The target is a DUF2911 domain-containing protein from Acidobacteriota.

Target sequence: MNRRSMLLSLVAGLCCSPLMAQMGGGQPGGPMASPAAKAEVALGPVKISVDYHTPSMRGRKVMGGLVPYGQVWRTGANEATTFVVSGGNISVAGKPVAAGNYTIYTMPGEKSWQLIISMETGQWGTEYHADRDLVRVDMDVKTLPSPQEKMSISFENTVGKRTDMHIKWETTDVSVPIIVR

Starting binder sequence: MKEIWRKGFEEMGMPEKDIEYHNEFVEKYYNMLKNGEITKEKYDDLMDVLAEEGPSFAEHQLQ

This is the structural model for those sequences.
Amino acid sequence: MNRRSMLLSLVAGLCCSPLMAQMGGGQPGGPMASPAAKAEVALGPVKISVDYHTPSMRGRKVMGGLVPYGQVWRTGANEATTFVVSGGNISVAGKPVAAGNYTIYTMPGEKSWQLIISMETGQWGTEYHADRDLVRVDMDVKTLPSPQEKMSISFENTVGKRTDMHIKWETTDVSVPIIVR
Amino acid sequence: MKEIWRKGFEEMGMPEKDIEYHNEFVEKYYNMLKNGEITKEKYDDLMDVLAEEGPSFAEHQLQ
């Protein structure tokens, strides 16, 4: 709340100085507000790479607030979250995904989440076009024991040809199994 | 006001068409602040959401 605009003060919109908007990243999406992050996994010759920007809670209510339920979410910040598969084909929650470059989005819900894998690439995170969807899959939804300040994407429980891709933020932990085909 | 936020959007690497789209909301929220329709605290929250997650998510904060 006030901490995010402290240096900007309550007159931020009336001040000519960009510094009024600057408090450790107070200008529009400052370079350090949602830093770039990467998740990778190797499943033999198959490699999966996710590049995203990772927002922090910063005292905000995330799920159902900053991230509304029922609206497609870029699953990160800034640029769209990329999902790159090389060296072979995979299945994601039972749906085939060939080697290639993709974008991922999610559809958050109070009790159910979907992962959306899109064939559109190179766009800003606000540019979602449903006619470019490759697949939509249901995600496993779990609750973390305490809030996670920084959003993360990770590959966990990796064994042989199998891994789980997790997206975690606040107390939400959603995941899908990924298996080399 | 749009020129200050335009520079910020450019520094983030936002493409021109996306900057144009975001700037519609920069102008809207600034006018709402000036007209007393929202507090400065609300305005700051809206601008943060606009920058990170875009117009649709920022508009949801007005619901």
């Amino acid at each position: 709340m006030n901490r995010r605009s402290m240096l900007l003060s309550l007159v931020a919109g009336l001040c000519c100085s960009p510094l009024m908007a600057q408090m450790g990243g107070g200008q529009p999406g400052g370079p350090m507000a949602s830093p770039a992050a990467k998740a990778e996994v190797a499943l033999g010759p198959v490699k999966i790479s996710v590049d995203y920007h990772t927002p922090s809670m910063r005292g905000r209510k995330v799920m159902g607030g900053l991230v509304p339920y029922g609206q497609v979410w870029r699953t990160g910040a800034n640029e769209a979250t990329t999902f790159v598969v090389s060296g072979g084909n995979i299945s994601v929650a039972g749906k085939p995904v060939a080697a290639g470059n993709y974008t991922i989005y999610t559809m958050p819900g109070e009790k159910s989440w979907q992962l959306i894998i899109s064939m559109e690439t190179g766009q800003w995170g606000t540019e979602y076009h449903a006619d470019r969807d490759l697949v939509r899959v249901d995600m496993d939804v779990k609750t973390l024991p305490s809030p996670q300040e920084k959003m993360s994407i990770s590959f966990e429980n990796t064994v042989g040809k199998r891994t789980d891709m997790h997206i975690k933020w606040e107390t939400t932990d959603v995941s899908v199994p990924i298996i080399v085909r | 006001m749009k020129e200050i936020w335009r520079k910020g959007f450019e520094e983030m690497g936002m493409p021109e068409k996306d900057i144009e789209y975001h700037n519609e909301f920069v102008e809207k929220y600034y006018n709402m602040l000036k007209n007393g329709e929202i507090t400065k605290e609300k305005y700051d929250d809206l601008m943060d959401v606009l920058a990170e997650e875009g117009p649709s998510f920022a508009e949801h904060q007005l619901q």

The site is made of target loops, including P28 to S34, the stretch from P55 to N78, and W124. The binder has 63 residues and four helices. All structures and binding outcomes here come from a model's calculations, with nothing measured.

## Round 1: positions 14 and 40

What follows from swapping M to I at position 14 and K to F at position 40? The binder's M14 rests on target W124, and its K40 on target V11.

The pair is predicted to impair binding severely and is dropped. The model cannot place the binder reliably, so neither swap can be singled out.

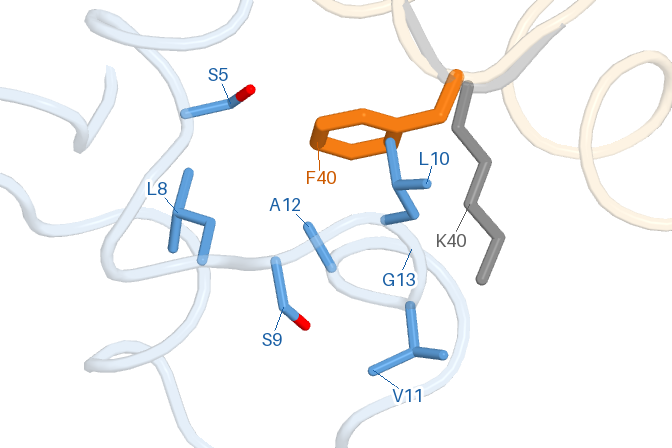
K to F at position 40, overlaid on the earlier pose near target L8 to G13, with the old side chain gray, the new orange and the target blue. Dashes in these pictures mark polar contacts in a single prediction; a bond that most other predictions lack is treated as absent in the text.

## Round 2: position 10

Does E to K at position 10 matter, when this helix 1 glutamate has no lasting contact with the target?

It is expected to help greatly, and the variant becomes the working design. K10 makes no lasting contact either, but binder M12 gains target A33 and binder A51 gains a backbone hydrogen bond to target N78, while binder D18 leaves W124. The charge reversal may act indirectly, by reseating helix 1.

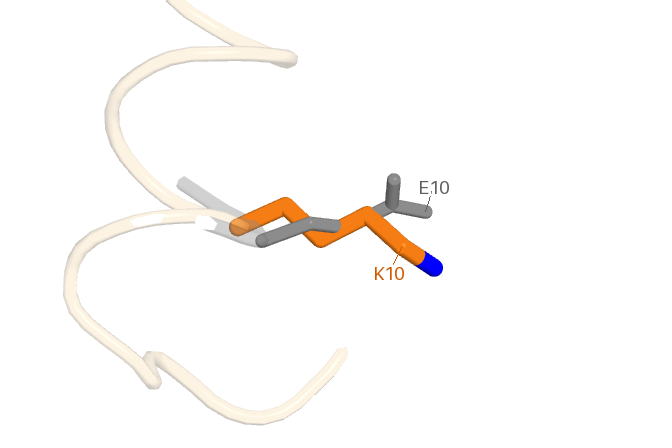
E to K at position 10, with no target residue close enough to show.

## Round 3: position 45

What about D to E at position 45, lengthening a helix 3 acid that does not consistently touch the target?

The variant is far less likely to bind, by the model, and is set aside. E45 finds no partner, while binder W5 and F9 lose their packing on the target's G30–P31 loop. That loss may explain the drop, though its cause is unclear.

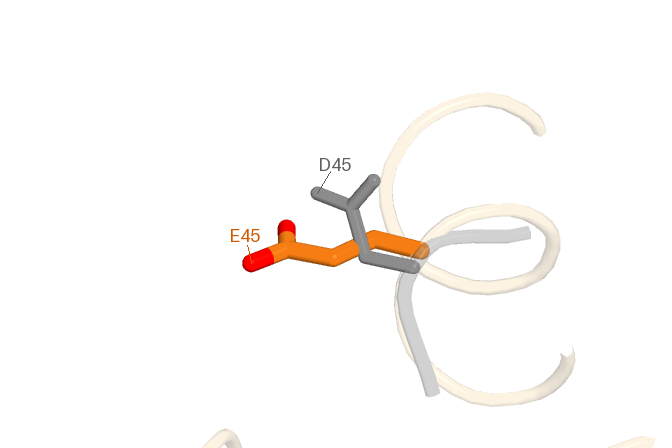
D to E at position 45, with no target residue nearby.

## Round 4: position 34

How does K to L at position 34 fare? This helix 2 lysine has no regular target partner.

Leucine is expected to hurt badly, so it is not kept. It gains no contact, the binder shifts, and W5 and F9 again leave the target loop. The position may prefer a charged side chain to a greasy one.

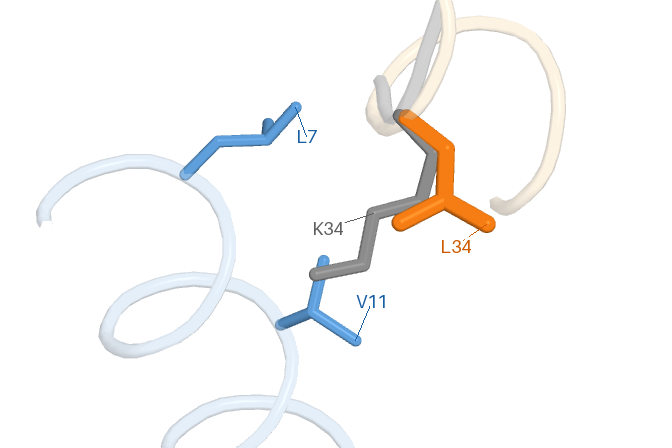
K to L at position 34 near target L7 and V11, with the old binder overlaid on the new pose.

## Round 5: positions 45 and 53

What if D to E at position 45 comes with E to Q at position 53? D45 has no firm contact, whereas binder E53 hydrogen-bonds to target W73 and R74 and forms a salt bridge with R74.

Predicted binding is about unchanged, and the working design stands. Q53 gives up the salt bridge but keeps the hydrogen bonds, adding target L66 and the G76 backbone. The binder shifts, and W5 and F9 lose their loop contacts. Since E45 alone is so costly, glutamine seems to compensate, perhaps because its amide can donate a hydrogen bond to a backbone carbonyl.

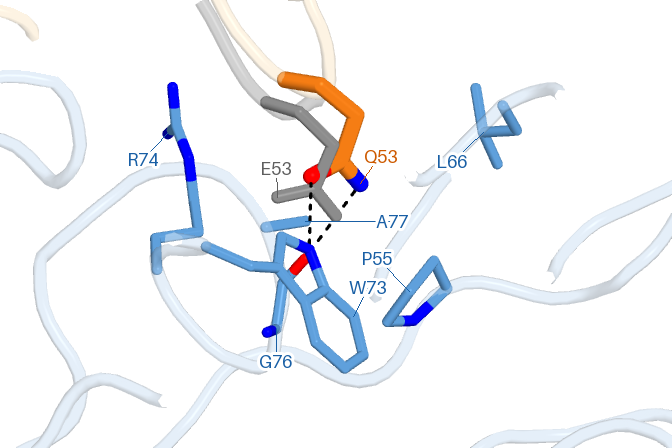
E to Q at position 53 among target L66, W73, R74 and G76.

## Round 6: position 5

What does W to Y at position 5 do, given that the tryptophan lies against target G30 and P31?

It is predicted to impair binding and is dropped. The binder moves, Y5 meets target P28 instead, and binder F9 and M12 lose P31. Tryptophan's broader ring probably covers this glycine–proline surface better.

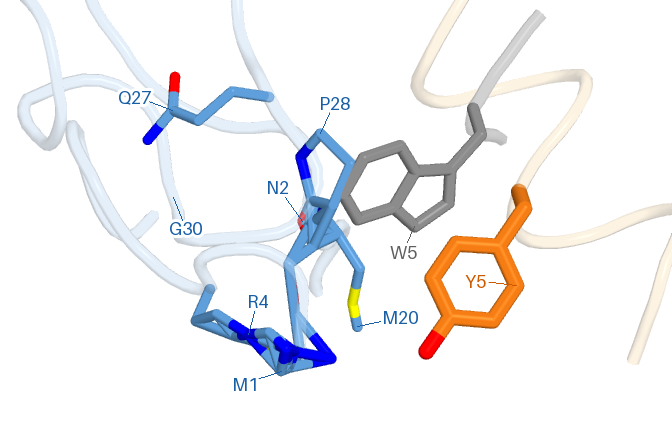
W to Y at position 5 near target Q27, P28 and G30.

## Round 7: positions 34 and 53

How do K to E at position 34 and E to Q at position 53 work together? K34 has no regular partner, and E53 engages target W73 and R74.

This variant is more likely to bind, by the model, and becomes the working design. Q53 again adds L66 and the G76 backbone, while E34 stays free. Binder D48 gains a salt bridge to target R60, and binder E52 settles on target P55, though binder S56 loses target Q71. The contacts point toward glutamine, but the credit cannot be divided.

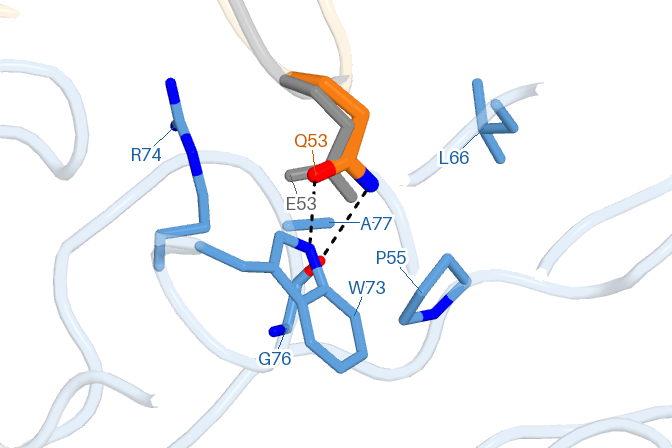
E to Q at position 53 beside target P55, L66, W73 and G76.

## Round 8: position 23

Does N to M at position 23 change anything, with this helix 2 asparagine making no sustained target contact?

The swap is predicted to improve binding and joins the working design. The contacts offer no explanation, as M23 gains none. Methionine suits helices better than asparagine does, so it may steady the fold.

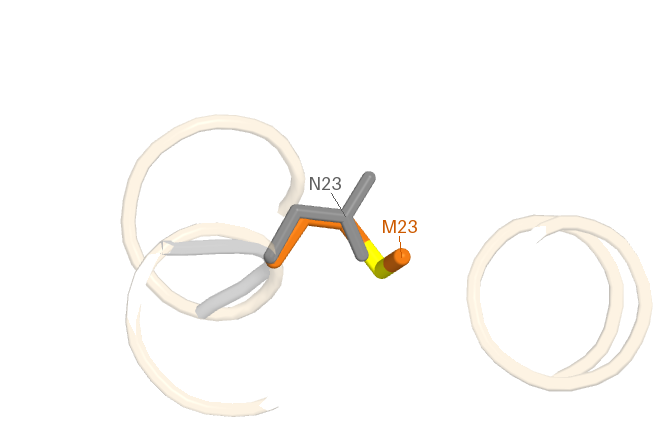
N to M at position 23, with no target residue in range.

## Round 9: positions 48 and 53

What comes of D to S at position 48 with Q to E at position 53? Binder D48 pairs with target R58 and R60, and Q53 touches L66, W73, R74 and G76.

Together they are expected to hurt a great deal, and neither is kept. S48 only hydrogen-bonds to R58, and E53 regains the R74 salt bridge but loses L66 and G76. Binder D18 and Y21 also leave target T126. Either swap could be responsible.

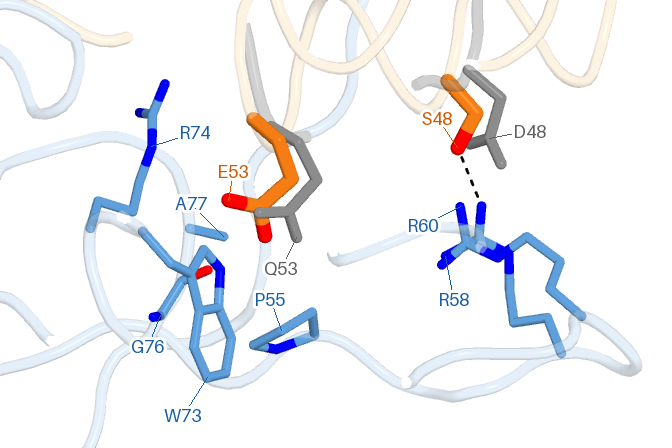
D to S at position 48 and Q to E at position 53, near target R58, R60, W73 and R74.

## Round 10: position 54

What happens with G to T at position 54, a loop glycine that just grazes target R74?

By the model, binding becomes far less likely, and glycine stays. No dependable pose emerges. The turn between helices 3 and 4 may need glycine's flexibility or small size.

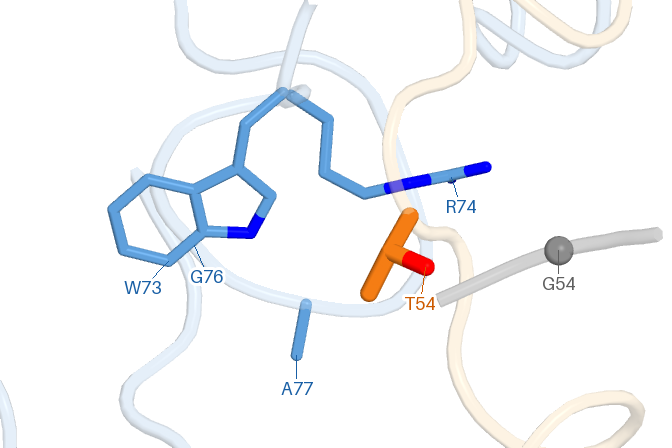
G to T at position 54, overlaid on the earlier pose near target W73, R74 and G76.

## Round 11: position 52

How does E to D at position 52 turn out? Binder E52 lies on target P55, forms salt bridges with R58 and R60, and bonds backbone to backbone with N78.

The prediction is a sharp impairment of binding, so E52 remains. Aspartate keeps the salt bridges but loses P55 and N78, and binder D18 and Y21 lose target T126. Glutamate's extra length probably lets it reach the arginines while its backbone stays in place.

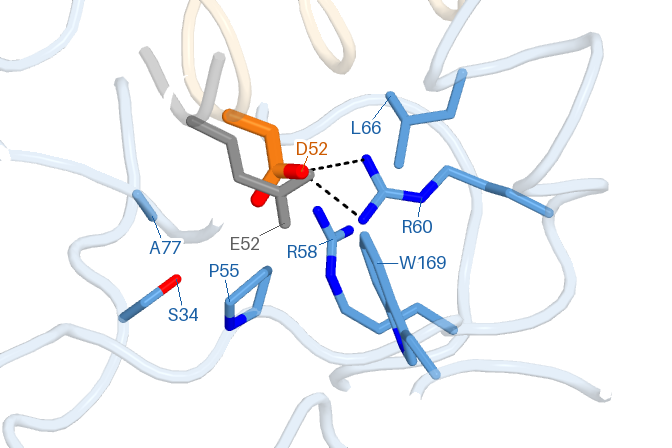
E to D at position 52 among target P55, R58 and R60.

## Round 12: position 13

What about G to I at position 13, in a binder loop that only brushes target W124?

Isoleucine is expected to hurt considerably and is discarded. It gets no better hold on W124, and the binder shifts, moving W5 from target G30 and P31 to Q27 and P28. A branched side chain may distort the turn after helix 1.

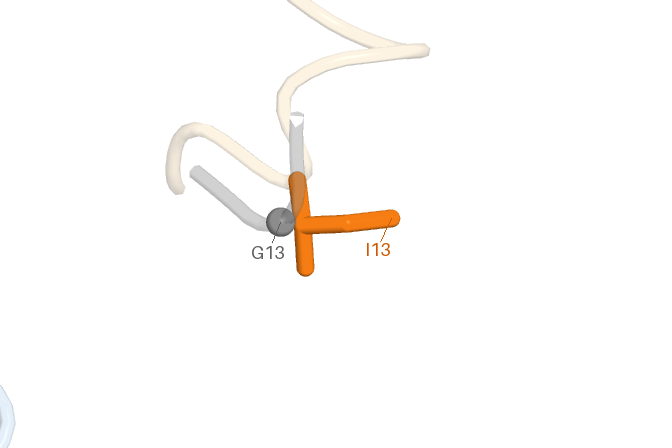
G to I at position 13, with no target residue close enough to draw.

## Round 13: position 43

Does Y to F at position 43 register, when this helix 3 tyrosine has no persistent target contact?

The model sees little difference in binding, and the working design keeps tyrosine. F43 makes no contact either, so the hydroxyl appears dispensable.

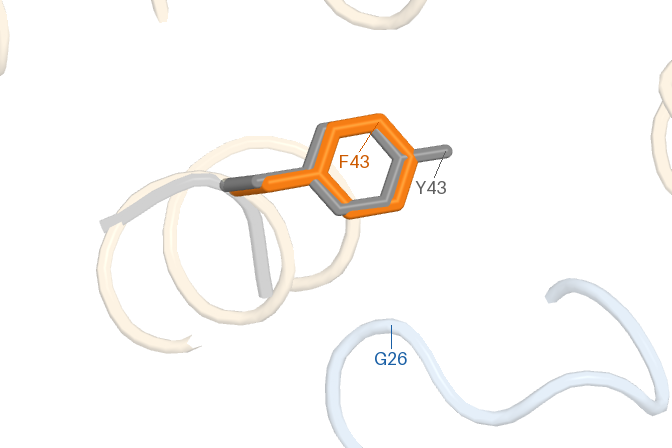
Y to F at position 43 near target G26.

## Round 14: positions 14 and 44

What results from M to K at position 14 with D to L at position 44? Binder M14 leans on target W124, while D44 has no fixed partner.

The pair is predicted to impair binding heavily and is not adopted. K14 still touches W124 and L44 gains nothing, but the binder shifts and W5 and F9 lose target P31. Charge beside the tryptophan or an exposed leucine could be the cause.

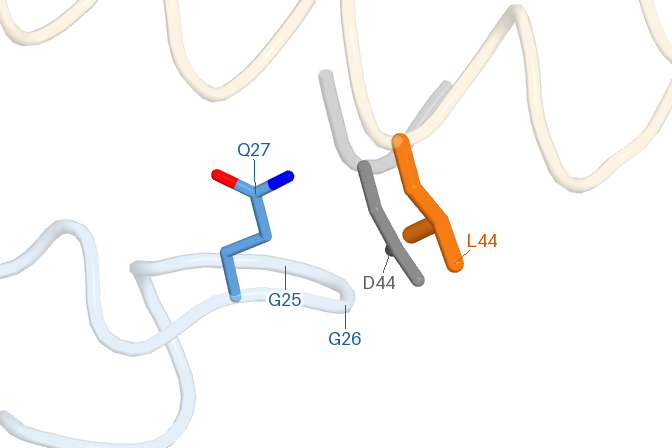
D to L at position 44 near target G25, G26 and Q27.

## Round 15: positions 4 and 48

How do I to T at position 4 and D to W at position 48 fare? Binder I4 skims target P28 to P31, and D48 pairs with target R58 and R60.

Expected binding stays roughly level, and the working design is retained. T4 sits on target G29, and W48 lies against R58, which loses its salt bridge to binder E52. Aromatic packing on arginine may replace the charge pairing, unless T4 offsets a loss.

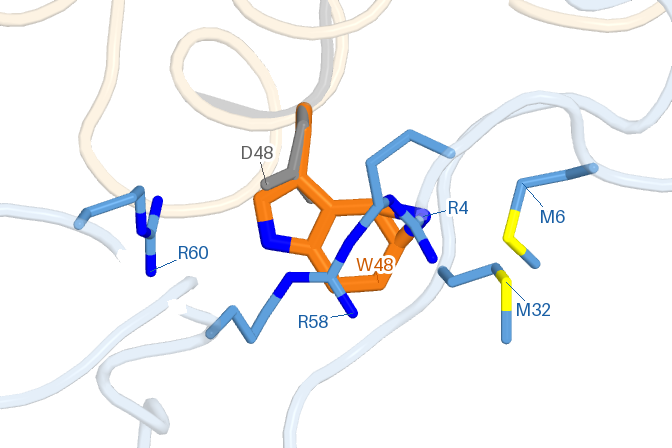
D to W at position 48 near target R58 and R60, with the old binder overlaid on the new pose.

## What does this target want?

The best design carries K10, M23, E34 and Q53, and is predicted to bind far better than the start.

Final sequence: MKEIWRKGFKEMGMPEKDIEYHMEFVEKYYNMLENGEITKEKYDDLMDVLAEQGPSFAEHQLQ

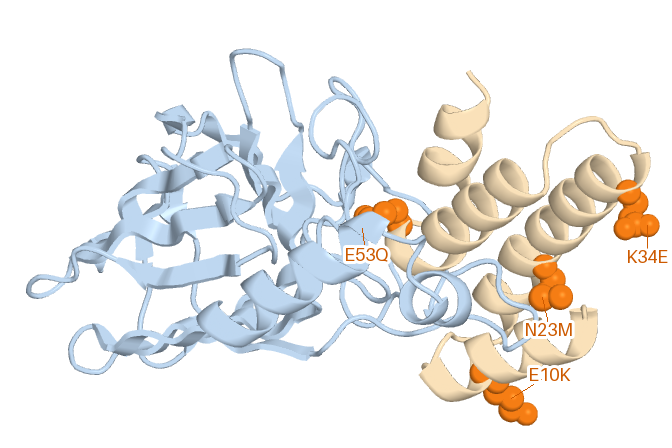
The final complex, with the target pale blue, the binder pale orange and the changed side chains as orange spheres.

The predictions favor a long acid at binder position 52, reaching target R58 and R60, and probably a neutral amide at 53, against L66, W73, R74 and G76. Position 48 seems to accept aspartate or tryptophan beside R58.

They also favor tryptophan at position 5, which covers target P31 along with binder F9 and M12. In the final model, binder M12, M14 and P15 give target W124 a nonpolar surface, binder D18, Y21 and H22 meet T126, and binder F57 covers V67, P68, V72 and W73. Most of these are never varied.

The model argues against branched residues in place of glycines 13 and 54, a shorter acid at 52, leucine at 34, and E45 without Q53. It favors K10 and M23 although neither holds the target directly, so positions outside the interface deserve attention too.